The target is a polymerase nucleotidyl transferase domain-containing protein from Azospirillum: MAVVDTRNDEKLQILLDRIVPALEPEAVYLFGSRARGDFDEDSDYDLLVIVPDDAPKERRSAVFAHAAKSGTGIPADIVPCRRSFFEANRNQVGTLSYKATHEGVRVYTI

The starting antibody Fv, with heavy (HC) and light (LC) chains each numbered sequentially: VH: QVQLVQSGAEVKKPGASVKVSCKASGYTFTYDAIHWVRQAPGQGLEWMGYIIMKNGRTKYNEKFKGKATMTSDTSASTAYMELSSLRSDDTAVYYCARQNLYYGLYLDYWGQGTTVTVSS VL: DIVMTQSPSTLSASVGDRVTITCKASQSVYKYLAWYQQKPGKAPKLLISDATTLQSGVPSRFSGSGSGTEFTLTISSLQPDDFATYFCQQNDETPYTFGQGTKLEIK

The two are predicted to dock like this:
Amino acid sequence: MAVVDTRNDEKLQILLDRIVPALEPEAVYLFGSRARGDFDEDSDYDLLVIVPDDAPKERRSAVFAHAAKSGTGIPADIVPCRRSFFEANRNQVGTLSYKATHEGVRVYTI
Amino acid sequence: QVQLVQSGAEVKKPGASVKVSCKASGYTFTYDAIHWVRQAPGQGLEWMGYIIMKNGRTKYNEKFKGKATMTSDTSASTAYMELSSLRSDDTAVYYCARQNLYYGLYLDYWGQGTTVTVSS
Amino acid sequence: DIVMTQSPSTLSASVGDRVTITCKASQSVYKYLAWYQQKPGKAPKLLISDATTLQSGVPSRFSGSGSGTEFTLTISSLQPDDFATYFCQQNDETPYTFGQGTKLEIK
């Protein structure tokens, strides 16, 4: 995979500054074209947001996750995922957890 | 130019407690975890745990749960680690180290270390 | 806990030699591995993150490679300043365990 410079990606930092306070995740993975390096300016950010298993149900919803980026104008697909689900599926081909683990970049972690 | 300055060396008797401080200068702990790592004499490095400076959340290596207590004073840009019920095998150098939560999980700045010696 | 095993434990080499240090994990840690250098009496210093990414200010003679369970740190032309102990650390899952260290001695 090509190396992607996520530390200098201004749009990504804007998204993380919204997502992290809202969802209080354990980790965030960037995947898709922006992680592979085959993106253009209009490509979406694909984010898998790993939340604690005991996170409030509201904070685990896709609706809540997408609301966090409201007003940024940055196209992004933000998918919350419980830690236990992520660990169970990170080696199962065809899942987002697998894509994040093997093709993605961990752009936030505690 | 992040700098972590730890409190000075301590000599303690078995059964005592010690509290080691780790103060950041040159920036504010907005997006940081402070990790604690110990190194016994002539030994390798052991990860003890971390504290998230903004909200005080901690994660401990199970080996040190009940031995170590990590706290923070965000307004003072200072993290603390208290070791309780000291035994001679707690003799080690204790390091604090910074992780910026957005740069990945690696420790890019380290304190100078605090030597804790436990002897009777 | 993920066990990180380094080899060799001690390595002697001459200035100008190419040096390779290996780190093995007891299970896949994917690319989530860092390398640190520690000189006597000093704190560790980060060299490489995410298996291959060179930290700013680290000489280009240092490089990292590997993924999954096996990783290497390479010094392409050994310098006197490289006398130190080198540690790997996995950072995929807690506890974030270190290897036991490789002491690099300059002949």

Every structure and outcome here is a computed prediction, not a laboratory measurement.

## Step 1: Lysine to arginine

HC Lys54 has no lasting contact with the target. What is the verdict on HC p.Lys54Arg: tighter, looser or the same? About the same, by prediction. The arginine only grazes target Pro21, apparently too lightly to matter, and the starting design remains the running best.

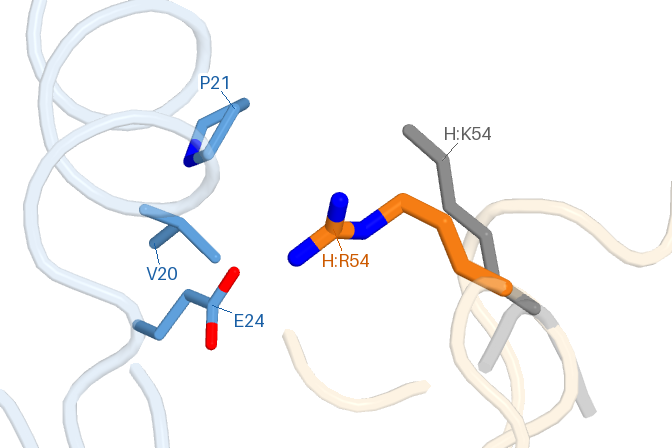
HC p.Lys54Arg near target Pro21 and Glu24, with the old side chain gray, the new one orange and target residues blue. Each close-up shows one of several predicted models, with close polar atoms joined by dashes; the text goes by what most predictions agree on, which may be fewer bonds.

## Step 2: Charges in CDR-H3

HC Tyr102 rests against target Leu16, Val20 and Tyr108, HC Leu105 meets target Thr109, and LC Asp92 pairs with target Arg90. Does HC p.Tyr102Arg/HC p.Leu105Asp/LC p.Asp92Glu give the target a stronger partner? No, a far weaker one is predicted, with no reliable placement. Putting charges on hydrophobic contacts may be costly, but the three effects cannot be separated.

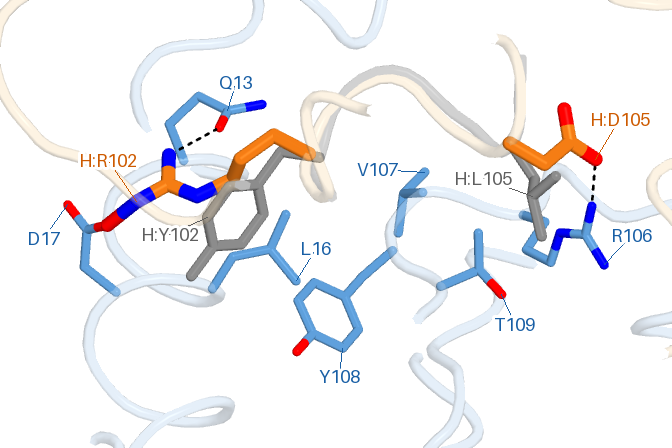
HC p.Tyr102Arg/HC p.Leu105Asp with target Leu16, Tyr108 and Thr109.

## Step 3: Arginine at LC 32

LC Tyr32 lies against target Arg106. Would LC p.Tyr32Arg make the antibody bind any differently? Yes, much more weakly in the model, which cannot settle on a pose. Trading an aromatic ring for a positive charge beside an arginine probably replaces packing with repulsion.

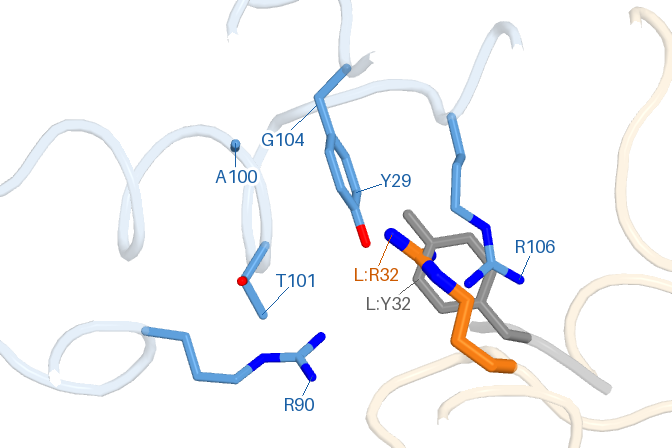
LC p.Tyr32Arg with target Tyr29, Arg90 and Arg106.

## Step 4: A ring at HC 57

HC Arg57 brushes target Glu24 and Ile110. Is HC p.Arg57Phe a gain-of-affinity substitution? No, it reduces predicted affinity. Phenylalanine finds no stable contact, and likely forfeits a loose attraction to this acidic patch.

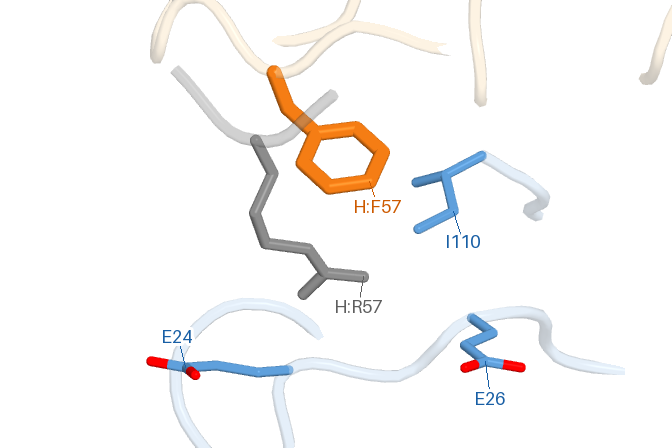
HC p.Arg57Phe with target Glu24, Glu26 and Ile110.

## Step 5: Both CDR-L1 tyrosines

LC Tyr30 touches target Arg90, Thr101 and His102 and hydrogen-bonds to target Asn91. Changing it alongside the previous two substitutions gives HC p.Arg57Phe/LC p.Tyr30Ala/LC p.Tyr32Arg. Tighter, looser or the same? Far looser, as modelled, with no trustworthy pose. Two of these already hurt alone, so we learn little about the alanine.

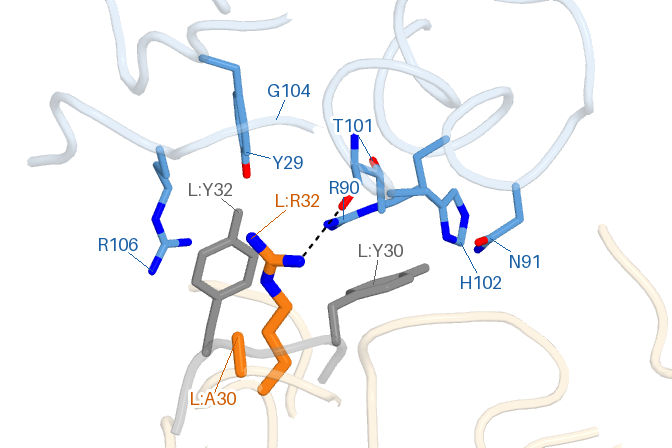
LC p.Tyr30Ala/LC p.Tyr32Arg with target Arg90, Asn91 and Arg106.

## Step 6: Lysine at HC 57

Back at HC Arg57, which skims target Glu24 and Ile110, does HC p.Arg57Lys make a stronger partner? No, a roughly equivalent one is predicted, so the starting design stays. Lysine forms a salt bridge with target Glu24. Together with step 4, this suggests that positive charge matters more here than exact shape.

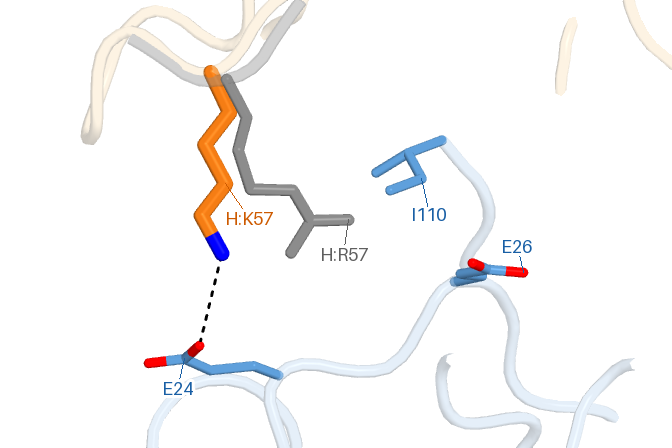
HC p.Arg57Lys with target Glu24, Glu26 and Ile110.

## Step 7: Two arginines and an aspartate

HC Lys54 lacks a steady partner, HC Gly104 just reaches target Thr109, and the LC Asn91 backbone hydrogen-bonds to target Arg106. Would HC p.Lys54Arg/HC p.Gly104Arg/LC p.Asn91Asp change binding? Yes, it is predicted to be stronger, and this becomes the running best.

HC Arg54 forms a salt bridge with target Glu24. HC Arg104 hydrogen-bonds to the backbone of target Thr6 and Val107 and lies against target Val107 and Tyr108. LC Asp91 keeps the backbone bond and adds a salt bridge to target Arg106.

The pose also shifts. HC Arg57 reaches target Pro52 and Asp54, and HC Gln99 meets target Ile110, while HC Leu101 loses its backbone bond to target Thr109 and HC Tyr102 leaves target Leu16 and Tyr108. Better charge matching plausibly explains the gain, though no single substitution can take the credit.

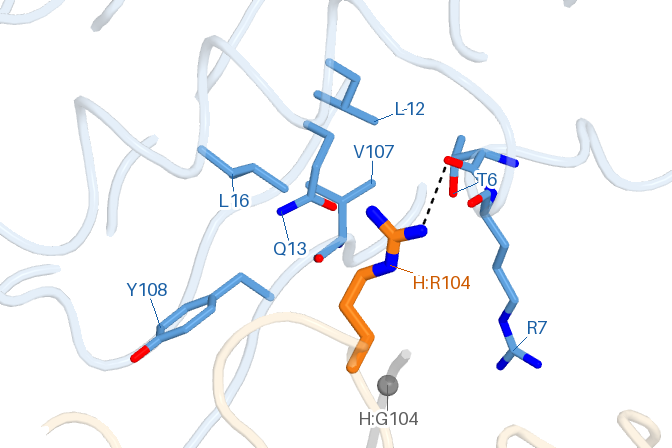
HC p.Gly104Arg with target Thr6, Val107 and Tyr108.

## Step 8: Changes in three loops

HC Tyr31 sits on target Pro21, HC Tyr50 sits on target Ile110, and LC Lys31 now has no firm contact. Does HC p.Tyr31Arg/HC p.Tyr50Phe/LC p.Lys31Ser gain affinity? No, predicted affinity falls sharply. HC Arg31 pairs with target Asp17, HC Phe50 keeps the packing, and LC Ser31 remains unengaged. But the pose moves: HC Tyr102 gains contacts with target Leu16 and Asp17, while HC Arg57 and HC Gln99 lose those acquired in step 7. The losses may outweigh the new salt bridge.

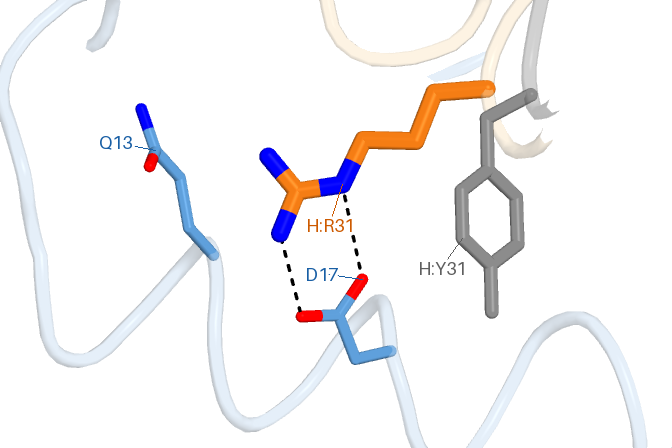
HC p.Tyr31Arg with target Gln13 and Asp17, the old binder overlaid on the new pose.

## Step 9: Aspartate, serine and leucine

HC Ala33 grazes target Ile110, HC Arg54 pairs with target Glu24, and LC Tyr30 leans on target Arg90 and Thr101. What is the verdict on HC p.Ala33Asp/HC p.Arg54Ser/LC p.Tyr30Leu? Much looser predicted binding, without a dependable pose. Removing a salt bridge and putting an acid near target Ile110 are both suspects.

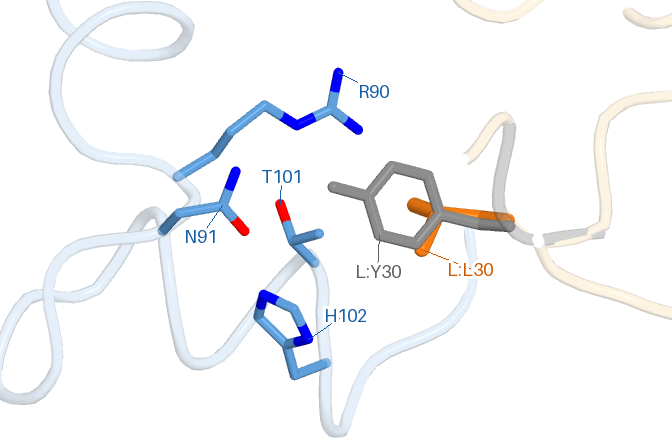
LC p.Tyr30Leu with target Arg90 and Thr101, the variant overlaid on the earlier pose.

## Step 10: Glutamate at LC 32

LC Tyr32 now contacts target Tyr29 and Arg106, hydrogen-bonding to the latter's backbone. Does LC p.Tyr32Glu give the target a stronger partner? No, a much weaker one in the model, and its placement is uncertain. Both charges have now fared badly here, suggesting that the site depends on tyrosine's shape and hydrogen bonding.

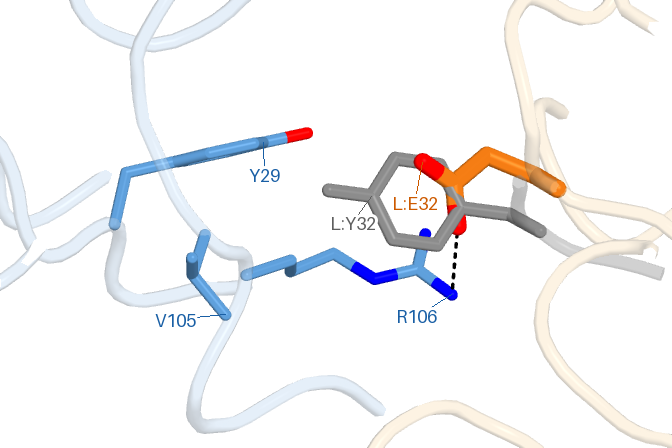
LC p.Tyr32Glu with target Tyr29, Val105 and Arg106.

## Step 11: Glutamine at LC 30

LC Tyr30 still leans on target Arg90 and Thr101. Would LC p.Tyr30Gln bind any differently? Yes, more strongly by prediction, and it joins the running best. Glutamine keeps only the contact with target Thr101. A slimmer polar residue may suit this polar spot, but the contacts alone do not explain the gain.

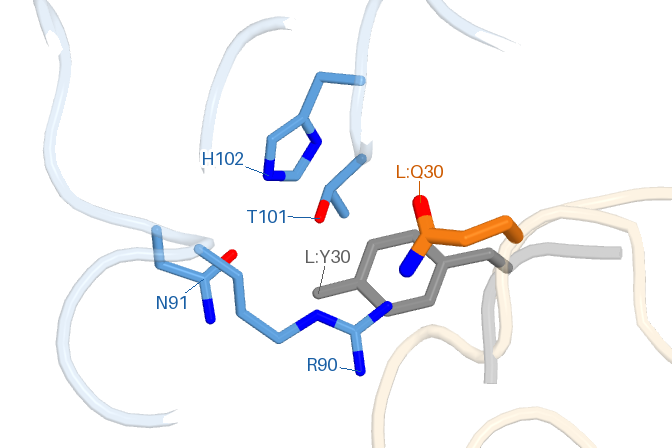
LC p.Tyr30Gln with target Arg90, Asn91 and Thr101.

## Step 12: One hydroxyl

LC Tyr96 hydrogen-bonds to the backbone of target Ile110. Is LC p.Tyr96Phe a gain-of-affinity substitution? No, it greatly reduces computed affinity. The ring only skims target Ile110, and a new contact between HC Arg104 and target Arg7 does not compensate. Since phenylalanine lacks only the hydroxyl, the missing hydrogen bond is the likely cause.

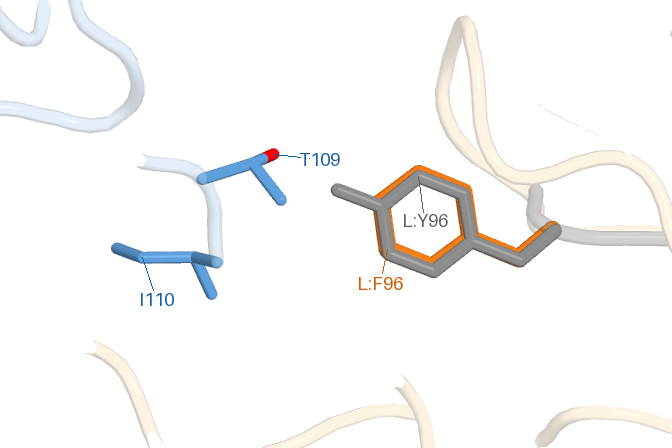
LC p.Tyr96Phe with target Thr109 and Ile110.

## Step 13: Two tyrosines and a glutamate

HC Tyr31 touches target Pro21, LC Tyr32 holds target Arg106, and LC Glu93 pairs with target Arg90 while sitting near the like-charged target Glu87. Is HC p.Tyr31Ile/LC p.Tyr32Phe/LC p.Glu93Asn tighter, looser or the same? Far looser, the model says, and no clear pose emerges. Losing a hydrogen-bonding hydroxyl, a salt bridge and ring packing could each contribute.

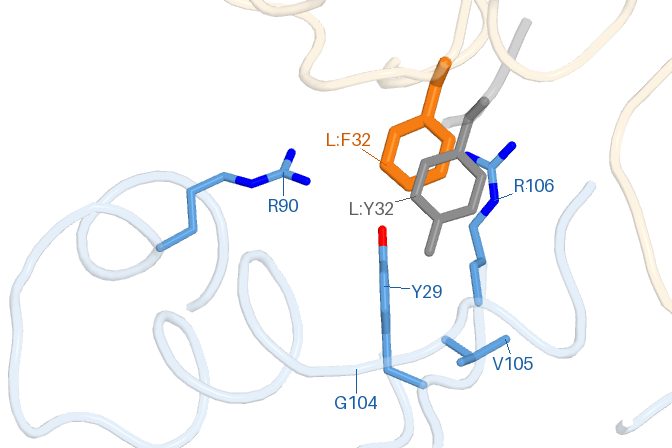
LC p.Tyr32Phe with target Tyr29, Arg90 and Arg106.

## Step 14: Lysine at HC 102

HC Tyr102 by now only brushes target Gln13. Does HC p.Tyr102Lys make a stronger partner? Yes, a stronger one is predicted, and it becomes the running best. Lysine just reaches target Asp17, while LC Thr53 loses contact with target Arg7. Attraction to the aspartate may help, though so light a contact is thin evidence.

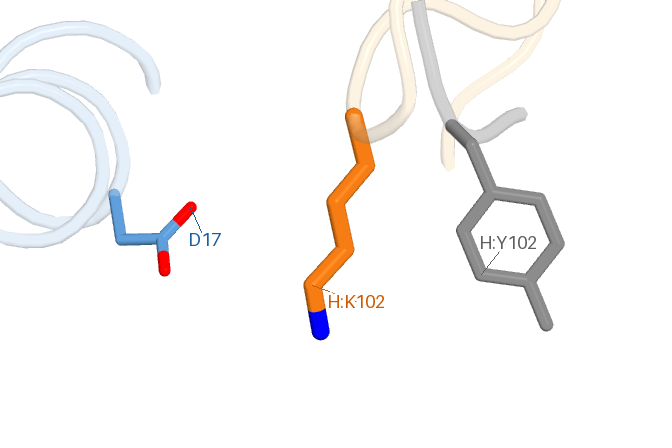
HC p.Tyr102Lys with target Asp17, the old binder overlaid on the new pose.

## Step 15: Asparagine at HC 59

HC Lys59 forms a salt bridge with target Glu26. Would HC p.Lys59Asn alter binding? Yes, it is expected to weaken it. The shorter, neutral asparagine scarcely reaches that glutamate, so the lost charge pair probably accounts for the drop.

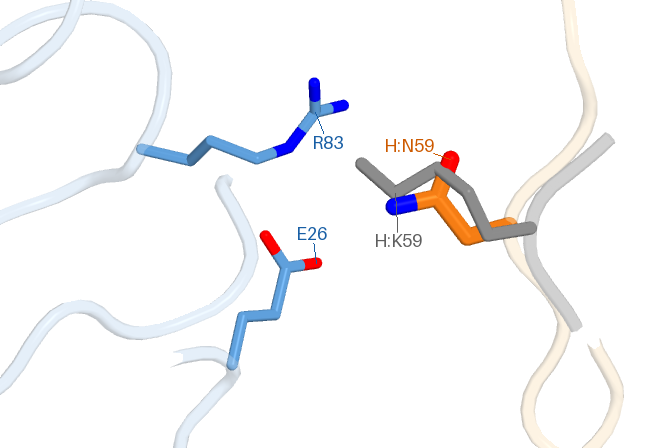
HC p.Lys59Asn with target Glu26 and Arg83.

## Step 16: Three charged positions

HC Arg104 now hydrogen-bonds to target Gln13 and rests on target Leu16, while LC Asp92 and LC Glu93 both pair with target Arg90. Does HC p.Arg104Gly/LC p.Asp92Tyr/LC p.Glu93Lys gain affinity? No, predicted affinity drops steeply, leaving no credible pose. The combination removes an arginine and two acids and puts a positive charge near target Arg90, any of which might be responsible.

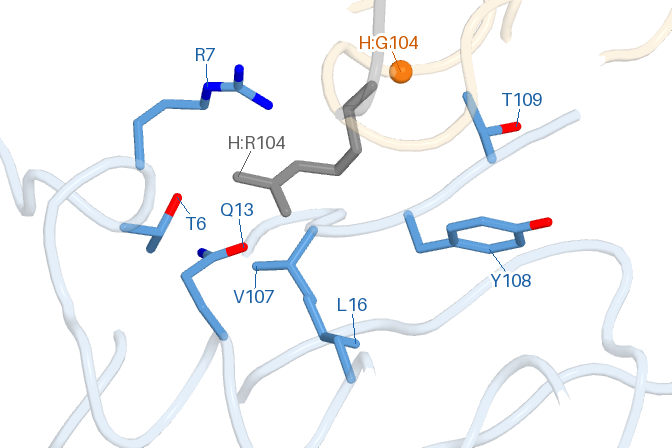
HC p.Arg104Gly with target Gln13 and Leu16, the variant overlaid on the earlier pose.

## What this target wants

The best design overall carries HC p.Lys54Arg/HC p.Tyr102Lys/HC p.Gly104Arg/LC p.Tyr30Gln/LC p.Asn91Asp. Its interface is confidently modelled, and it is predicted to bind far better than the starting antibody.

Its sequence is: VH: QVQLVQSGAEVKKPGASVKVSCKASGYTFTYDAIHWVRQAPGQGLEWMGYIIMRNGRTKYNEKFKGKATMTSDTSASTAYMELSSLRSDDTAVYYCARQNLKYRLYLDYWGQGTTVTVSS VL: DIVMTQSPSTLSASVGDRVTITCKASQSVQKYLAWYQQKPGKAPKLLISDATTLQSGVPSRFSGSGSGTEFTLTISSLQPDDFATYFCQQDDETPYTFGQGTKLEIK

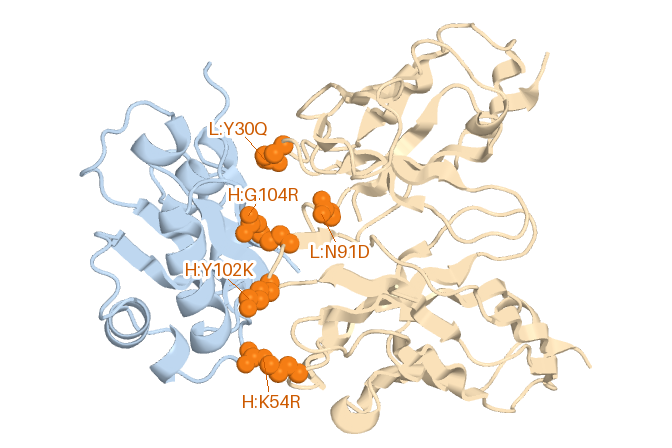
The final complex, with the target pale blue, the binder pale orange and side chains that differ from the start as orange spheres.

The predictions favor a close hold on the target's last strand and tail, from Arg106 to Ile110. Tyrosines at LC 32 and LC 96 hydrogen-bond to that backbone, as does HC Gln99, while HC Tyr50, HC Ile52 and HC Leu101 supply hydrophobic packing around target Ile110.

Around this core, they favor complementary charges. Positive side chains at HC 54, HC 57 and HC 59 meet target Glu24, Asp54 and Glu26, respectively. Acids at LC 50 and LC 91 meet target Arg106, and those at LC 92 and LC 93 meet target Arg90. Beside the target helix carrying Gln13 and Asp17, lysine is preferred to tyrosine at HC 102, and arginine fits at HC 104, though it is only tested in combination. At LC 30, glutamine does better than tyrosine.

The predictions argue against placing either charge at LC 32, removing the LC Tyr96 hydroxyl, or neutralizing HC 57 or HC 59. They also suggest caution with any new salt bridge that comes with a shifted pose and lost contacts elsewhere.